How can a nanobody grip a surface that mixes small, partly greasy helical side chains with polar loops and scattered charges? That is the problem posed by this site on a Holliday junction resolvase, an enzyme that cuts four-way DNA junctions. All structures and binding changes here come from computer prediction, with nothing measured in a laboratory.

Target sequence: MANPNKRKGTSWETDVRNYLRGKGCDVEALRQLGSLDEGDMVVRSVDGVRFVIEAKNTKRLEIPRYLNEATTECALYASNRGLENSDVFPIAVVKARGKGVEEGWVVFRLEDFAELLNRK

Starting nanobody: QVQLQESGGGLVQAGGSLRLSCAASGTTDSIDDMGWYRQAPGKERELVAGIYDDGGTKYADSVKSRFTISRDNAKNTVYLQMNSLKPEDTAVYYCAALDLTLRWAFYWGQGTQVTVSS

Modelled complex:
């Protein structure tokens, strides 16, 4: 039996990466041999801010869990590279069921969004 | 500021057990995730087990069913019960915590050595 959930994370992650690259965004896929869970990809803004993305396409919409995972992964990503809290932001990118990749949701914690808005 | 202090490491024979503890101190009101990582000589630090504020857990495949993470939120302490230890488990074990007070901050302990002899 084909189970659509078996390919969800990989397929959605690939769709997000390809879409963003097709829009001209600077996207790096994150793969860690042997262990570290630093998120699915990093997108860099033109002024050097990094967004650590957790791509989510699951049966249940569990926003708090997604953002907690994204935050932990972002923190680990930053720690491994000596990056400052103010230069790296966690986001979840969540598939909108029945919609194209362009209608996916970018979800921030409000505190992270406020920090981004106040950044110079 | 959060400080993490590990204890419970040591030398143990293969097949034996150890229980690691990690106590958080300082401004601990907003600690969310806690977890254990390990680093063997010449290897990258790797996740062993994590526990969320709501009690959810995750484990590395190499330690599933042998290790159990738990936490006591009243004491701001996380534990790692390590059973059926193998020489491959030899590493420095680090406690880690995600603190949400400053949007996010990630803290590491100093590490505790676990050595499993054959």
């Amino acid at each position: 039996m084909a189970n659509p959930n078996k390919r969800k994370g990989t397929s959605w992650e690939t769709d997000v990466r390809n879409y963003l690259r097709g829009k001209g965004c600077d996207v790096e896929a994150l793969r860690q041999l042997g262990s570290l869970d630093e998120g699915d990809m990093v997108v860099r803004s033109v002024d050097g801010v990094r967004f650590v993305i957790e791509a989510k396409n699951t049966k249940r919409l569990e926003i708090p869990r997604y953002l907690n995972e994204a935050t932990t992964e972002c923190a680990l990503y930053a720690s491994n590279r000596g990056l400052e809290n103010s230069d790296v932001f966690p986001i979840a990118v969540v598939k909108a069921r029945g919609k194209g990749v362009e209608e996916g949701w970018v979800v921030f914690r409000l505190e992270d969004f406020a920090e981004l808005l106040n950044r110079k | 500021q959060v400080q993490l202090q590990e204890s419970g490491g040591g030398l143990v024979q293969a097949g034996g057990s150890l229980r690691l503890s990690c106590a958080a101190s300082g401004t601990t009101d907003s600690i969310d995730d806690m977890g254990w990582y390990r680093q063997a000589p010449g290897k990258e630090r790797e996740l062993v087990a994590g526990i969320y504020d709501d009690g959810g857990t995750k484990y590395a495949d190499s330690v599933k069913s042998r290790f159990t993470i738990s936490r006591d939120n009243a004491k701001n302490t996380v534990y790692l019960q390590m059973n059926s230890l193998k020489p491959e488990d030899t590493a420095v074990y680090y406690c880690a915590a995600l603190d949400l007070t400053l949007r996010w901050a990630f803290y590491w302990g100093q590490g505790t050595q676990v050595t499993v002899s054959s």

Numbering runs sequentially along each chain, without an antibody scheme. Mutated residues are always the binder's, and the partners they touch are the target's. Each trial alters the incumbent, the best design so far, and is judged against it.

In the starting model, the binder's CDR3 residue R103 forms a salt bridge with target D112 and hydrogen bonds with N85, V88, R109 and E111. F106, also in CDR3, rests on A75 and L76, while D32 in CDR1 grazes N68. Do D32->Q, R103->N and F106->I strengthen, weaken or preserve binding?

They weaken it, by this estimate. No reliable pose emerges, so the new contacts are unknown, but asparagine plausibly lacks the reach and charge to pair with D112.

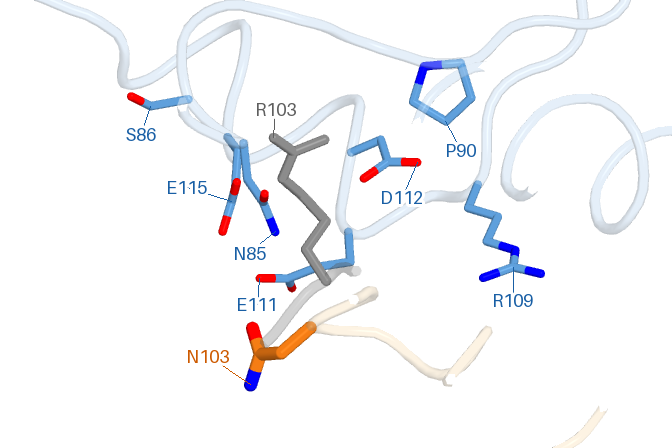
R103->N is shown near target N85, E111 and D112, with the old side chain gray, the new one orange and the target blue. In every panel, a dashed line is a polar contact in that particular model; only those that persist from model to model count as bonds in the text.

L100 in CDR3 only brushes target T71, R109 and E111. Do L100->N and R103->Y, which replaces the partner of D112, make a better or a worse binder?

A far worse one, as predicted, with no dependable placement. Tyrosine offers bulk and a hydroxyl, but probably cannot stand in for a cation among acidic residues.

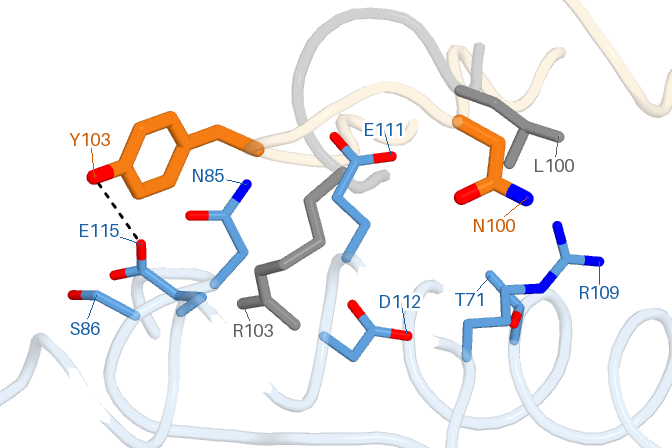
R103->Y and L100->N appear with target T71, N85 and D112.

In CDR3, L98 lies against target T71 and T72, and the backbone of L102 hydrogen-bonds to N85. With D32 changing too, beside N68, should the D32->G, L98->Q, L102->H variant keep, gain or lose binding?

It is expected to lose heavily, and its position is unresolved. Polar glutamine may cover the threonine methyl groups poorly, though any of the mutations could be responsible.

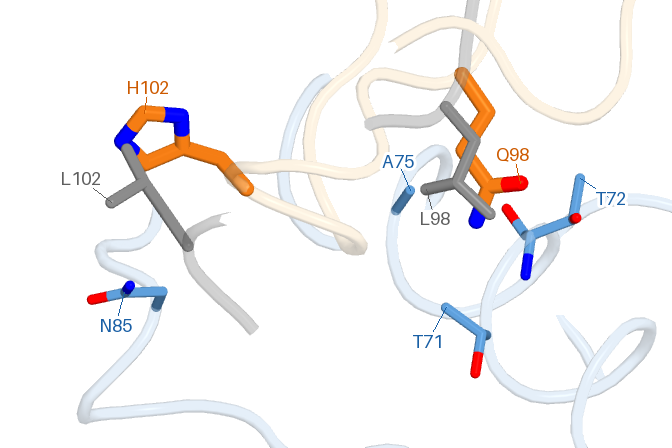
L98->Q and L102->H are drawn with target T71, T72 and N85.

Do L102->V and R103->D, at neighboring positions that both bond to target N85, represent an improvement?

No, the prediction is a large regression, without a trustworthy pose. Aspartate would bring negative charge toward E111, D112 and E115, so repulsion is a reasonable inference.

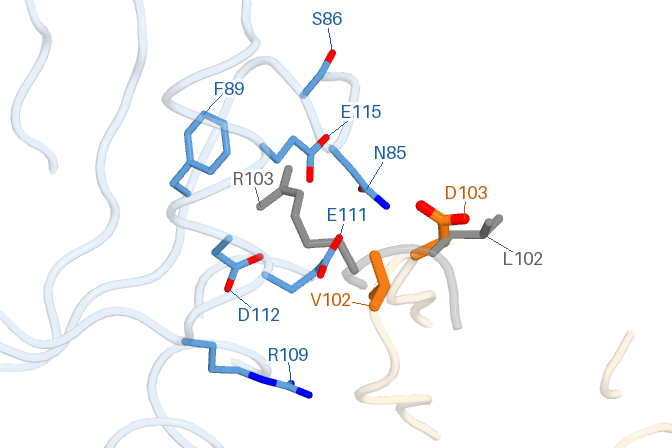
R103->D and L102->V are shown with target N85, E111, D112 and E115.

What is your estimate for L100->H, at the light contact with target T71, together with R103->K, at the salt bridge to D112?

Predicted binding weakens sharply, and the pose is uncertain. Lysine keeps the charge but lacks arginine's flat guanidinium group, which donates hydrogen bonds in several directions. That geometry may matter, although the histidine could also be costly.

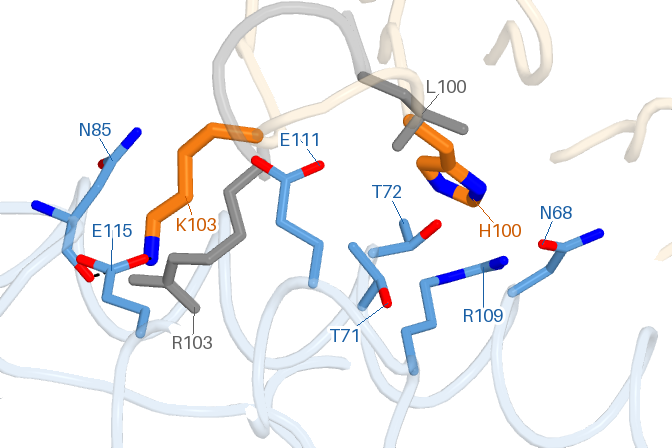
R103->K and L100->H appear with target T71, N85 and E111.

D33 in CDR1 hydrogen-bonds to target T72, and L102 to N85. Is the binder better or worse with D33->G and L102->V?

Worse, by this prediction. Neither new residue holds a lasting contact, and the binder's L47 and L100 settling on target D37 and T71 does not compensate. Glycine has no side chain to offer T72, and branched valine may disturb the backbone that meets N85.

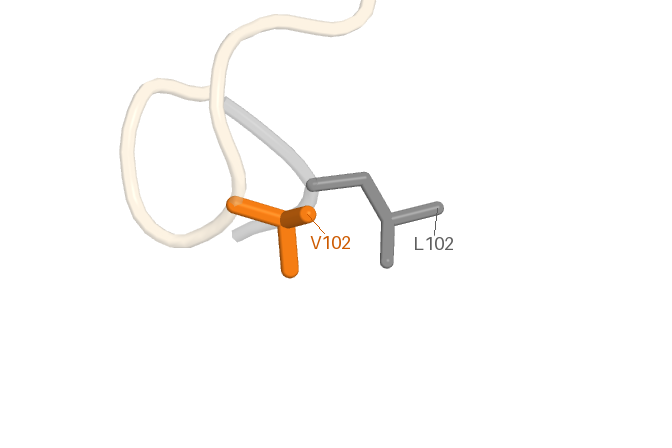
L102->V is shown with no target residue near enough to draw.

Would you expect D33->E and R103->T, at the contacts with target T72 and D112 respectively, to keep, gain or lose binding?

A large loss is predicted, with no credible arrangement of the complex. Threonine is presumably too short and too neutral for arginine's role, and the effect of glutamate cannot be separated.

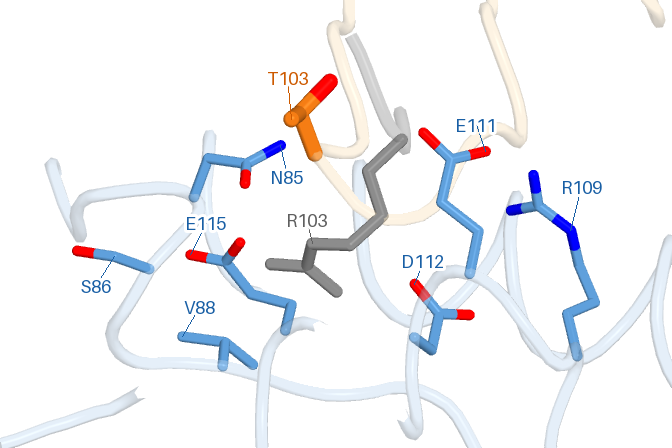
R103->T, laid onto the earlier design's pose, appears with target N85, V88 and D112.

Y52 in CDR2 leans on target R65, L98 covers T71 and T72, and L100 skims T71. Is the Y52->D, L98->H, L100->I variant an improvement?

No, it is a steep computed regression that leaves the pose undetermined. Aspartate might in principle pair with R65, but giving up both the ring and the leucine at 98 probably sacrifices useful packing.

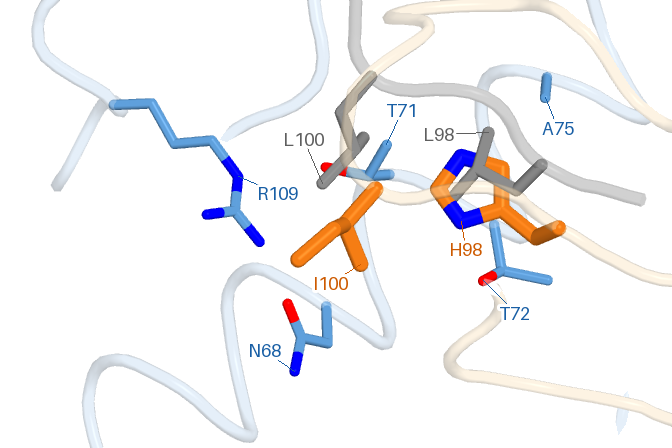
L98->H and L100->I are drawn with target N68, T71 and T72.

W104 in CDR3 fills a hollow lined by target T71, C74, A75, A78, N85, V88 and P90, while D33 bonds to T72. Do D33->S and W104->Y strengthen, weaken or preserve binding?

They strengthen it greatly, by this estimate, and this variant becomes the incumbent. S33 retains the T72 bond. Y104 keeps much of the packing and adds a hydrogen bond to the V88 backbone, suggesting that the hollow suits a ring with a polar tip. Binder framework residues E46 and L47 also engage target S35. Neither mutation can be credited alone.

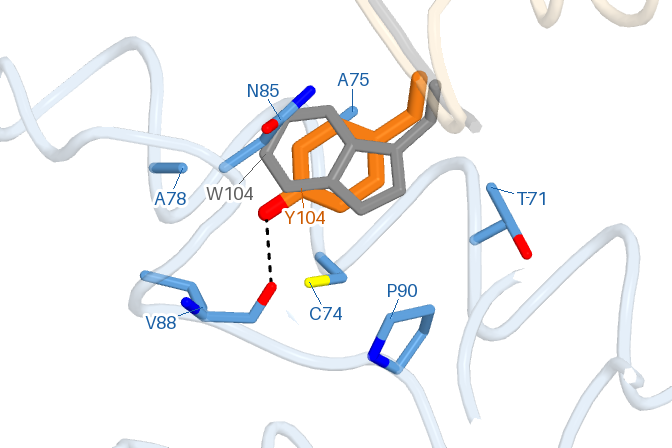
W104->Y is shown among target T71, C74, A75, V88 and P90.

Do L102->N, at the backbone bond to target N85, and Y104->R, in the hollow, give a better or a worse binder?

A much worse one, in the model. N102 scarcely reaches N85. R104 bonds to the N85 and V88 backbones and pairs with D112, but leaves C74 and A75, while the binder's R103 loses its V88 bond. The arginines may compete, and the new salt bridge apparently cannot replace the ring.

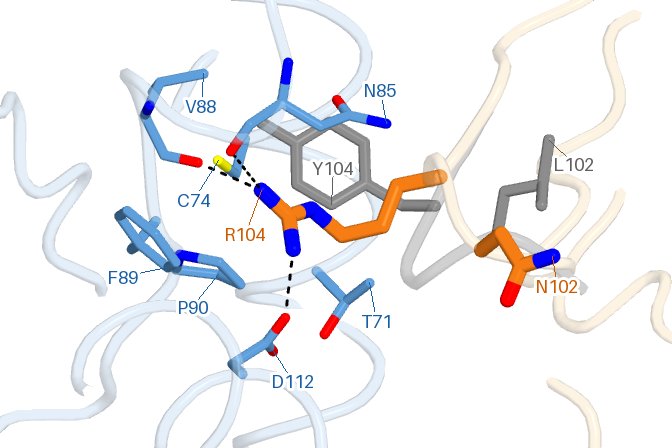
Y104->R and L102->N appear with target C74, N85, V88 and D112.

In the incumbent, Y52 lies on target N68 and E69, while L102 and R103 still hold N85. Should Y52->R, L102->I and R103->S keep, gain or lose binding?

They are predicted to lose a great deal, and no firm pose results. Little serine is unlikely to span the polar network that R103 serves, though the other mutations may contribute.

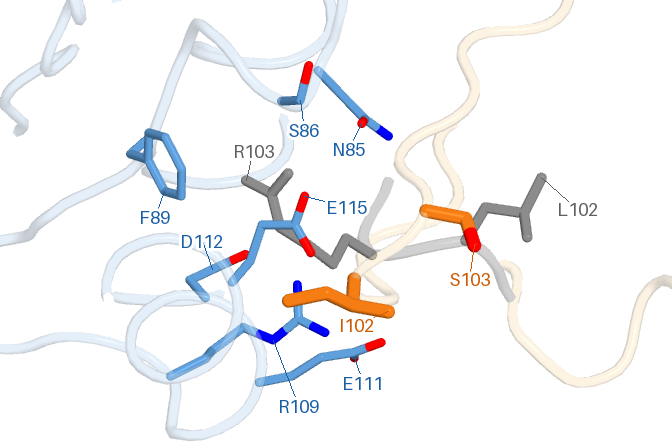
R103->S and L102->I, laid onto the earlier design's pose, appear with target N85 and D112.

S33 bonds to target T72, G56 in CDR2 just grazes R65, and L102 meets N85 through its backbone. Do S33->Y, G56->S and L102->N amount to an improvement?

Yes, a predicted improvement, and all three pass into the new incumbent. Y33 packs against T72, S56 gains a hydrogen bond to R65, and N102 keeps the N85 bond. The added ring and hydroxyl may outweigh a lost salt bridge between binder K58 and target E73. Since asparagine is tolerated here, Y104->R looks the likelier cause of the earlier loss.

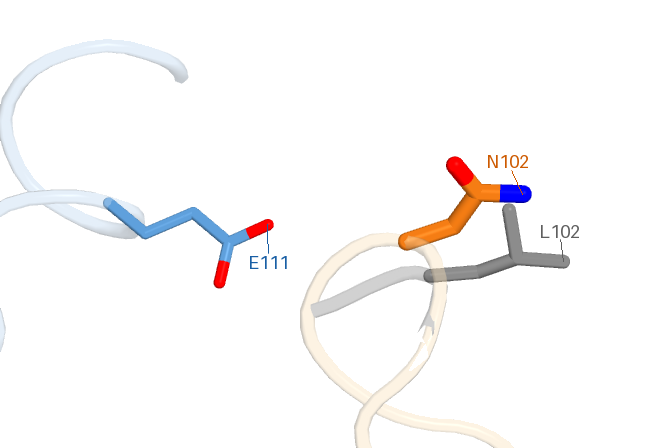
L102->N is drawn beside target E111.

Y33 covers target T72, L98 spans T71 and T72, and M34 in CDR1 has no stable partner. How do you estimate that Y33->S, M34->T and L98->V affect binding?

They weaken it, by this calculation. S33 restores the T72 hydrogen bond, T34 makes no lasting contact, and V98 trades T71 for A75. The binder's Y104 also leaves T71, and its W108 loses a bond to S79, so the smaller side chains may loosen the fit along the helix.

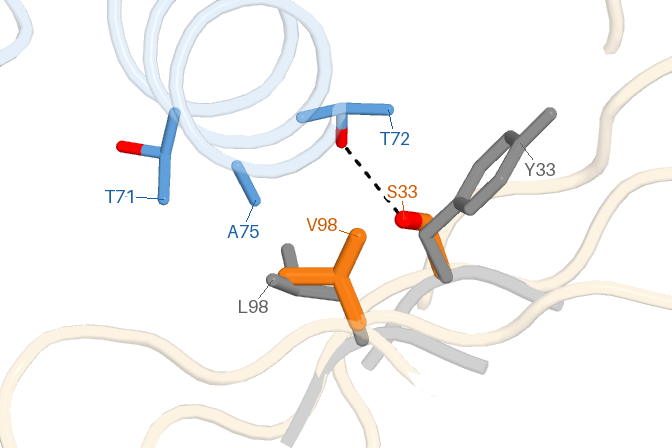
L98->V and Y33->S are shown with target T71, T72 and A75.

D32 brushes target N68, Y104 occupies the hollow, and F106 lies across A75, L76 and S79. Is the D32->Y, Y104->A, F106->Y variant better or worse?

Worse, as modelled. Y32 bonds to N68 and packs on T71, and Y106 keeps A75 and L76, but A104 touches only N85. Emptying the hollow probably costs more than the new contacts repay, and the binder's links to target R65 and D37 disappear too.

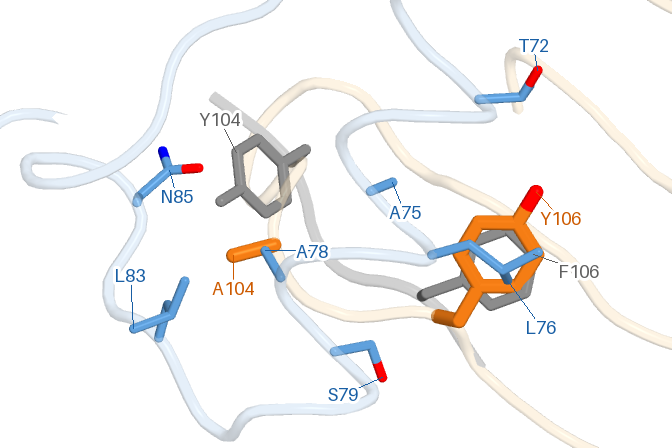
Y104->A and F106->Y appear with target A75, L76 and N85, with the old binder laid onto the new pose.

Y52 rests on target N68 and E69, L100 skims T71, and Y104 bonds to the V88 backbone. Do you expect Y52->R, L100->F and Y104->F to keep, gain or lose binding?

They are predicted to lose some. R52 bonds to N68 and T72, and F100 packs on N68 and T71. F104 fills the hollow but lacks the V88 hydrogen bond, which hints that the hydroxyl matters. The bond from binder S56 to target R65 also goes, leaving the cause uncertain.

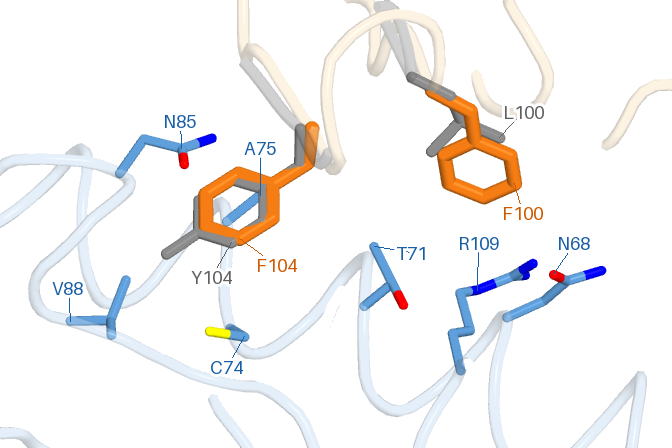
Y104->F and L100->F are drawn with target N68, T71, C74 and V88.

D32 hardly meets target N68, and T101 in CDR3 has no regular partner. Do D32->I and T101->L improve the design?

No, predicted binding is neither better nor worse, and the incumbent stays. I32 packs on N68, L101 remains unengaged, and the binder's R103 loses its backbone bond to R109. These peripheral positions seem to offer little reward for added hydrophobic surface.

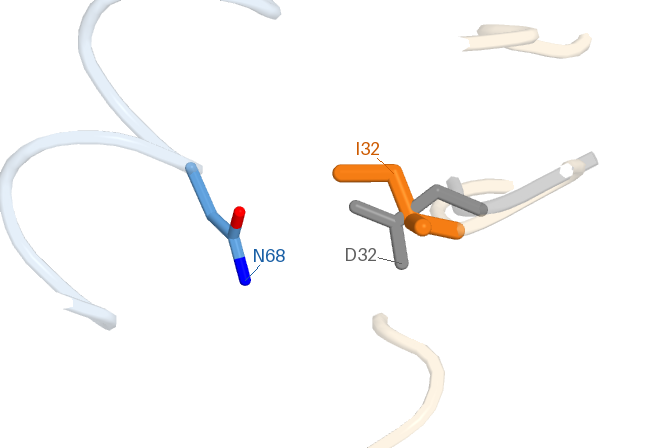
D32->I is shown beside target N68.

Do Y52->E, at the ring lying on target N68 and E69, and R103->F, at the salt bridge to D112, strengthen, weaken or preserve binding?

They weaken it severely, by this estimate. E52 makes only glancing contact, perhaps repelled by E69. F103 packs on N85, F89, D112 and E115 but supplies no side-chain hydrogen bonds or salt bridge, suggesting that filling this space is insufficient.

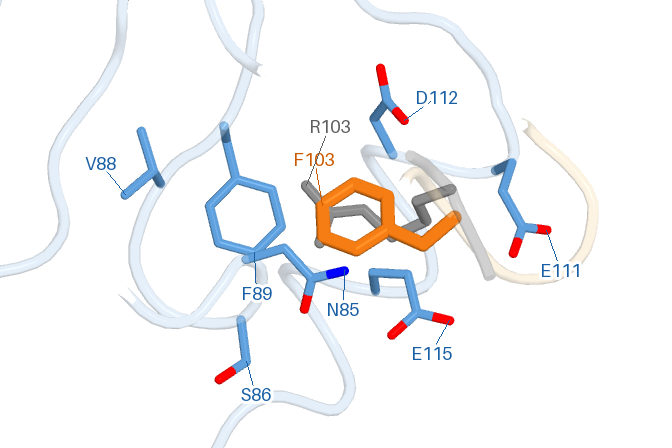
R103->F appears among target N85, F89, D112 and E115.

D32 grazes target N68, Y52 lies on N68 and E69, and L98 covers T71 and T72. Do D32->T, Y52->D and L98->K make a better or a worse binder?

A far worse one is predicted, with no settled pose. Putting charges in place of two packing residues plausibly imposes a cost for shedding water without supplying suitable partners.

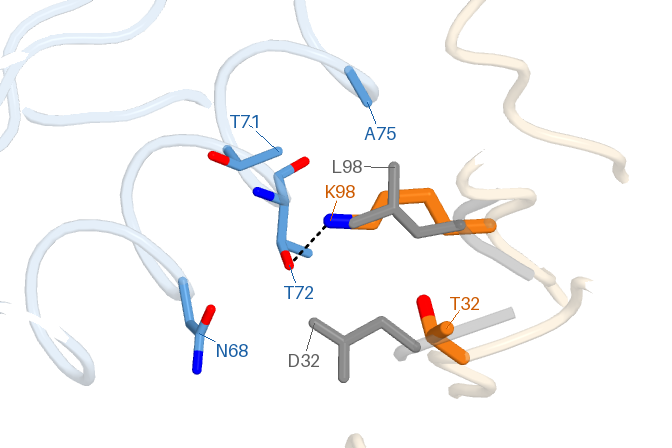
L98->K and D32->T are shown with target N68, T71 and T72.

The best design overall therefore carries D33->Y (by way of serine), G56->S, L102->N and W104->Y. Its interface is confidently modelled, and its predicted binding is far better than the start's.

Final nanobody: QVQLQESGGGLVQAGGSLRLSCAASGTTDSIDYMGWYRQAPGKERELVAGIYDDGSTKYADSVKSRFTISRDNAKNTVYLQMNSLKPEDTAVYYCAALDLTNRYAFYWGQGTQVTVSS

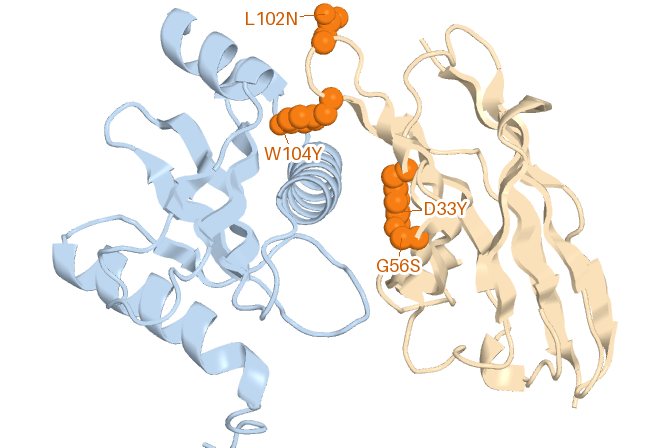
The whole final complex shows the target in pale blue and the binder in pale orange, with side chains that differ from the start as orange spheres.

What does this target want from a binder? The predictions favor an interface centered on CDR3, with arginine at 103 to pair with target D112 and bond to N85 and V88, and tyrosine at 104 to pack against C74 and A75 while reaching the V88 backbone. They favor leucine at 98 over the target's threonines, and a residue at 102, such as asparagine, that preserves the backbone bond to N85.

Around this core, the favored design sets binder rings Y33, Y52 and F106 against the target helix and a small hydroxyl at 56 beside target R65. It keeps binder Y37 and W108 on target L76, and binder K58 paired with target D37.

The predictions argue against replacing R103, even with lysine, removing the ring at 104, or putting charged side chains at 52 or polar ones at 98. Because every trial combines mutations, these preferences remain inferences.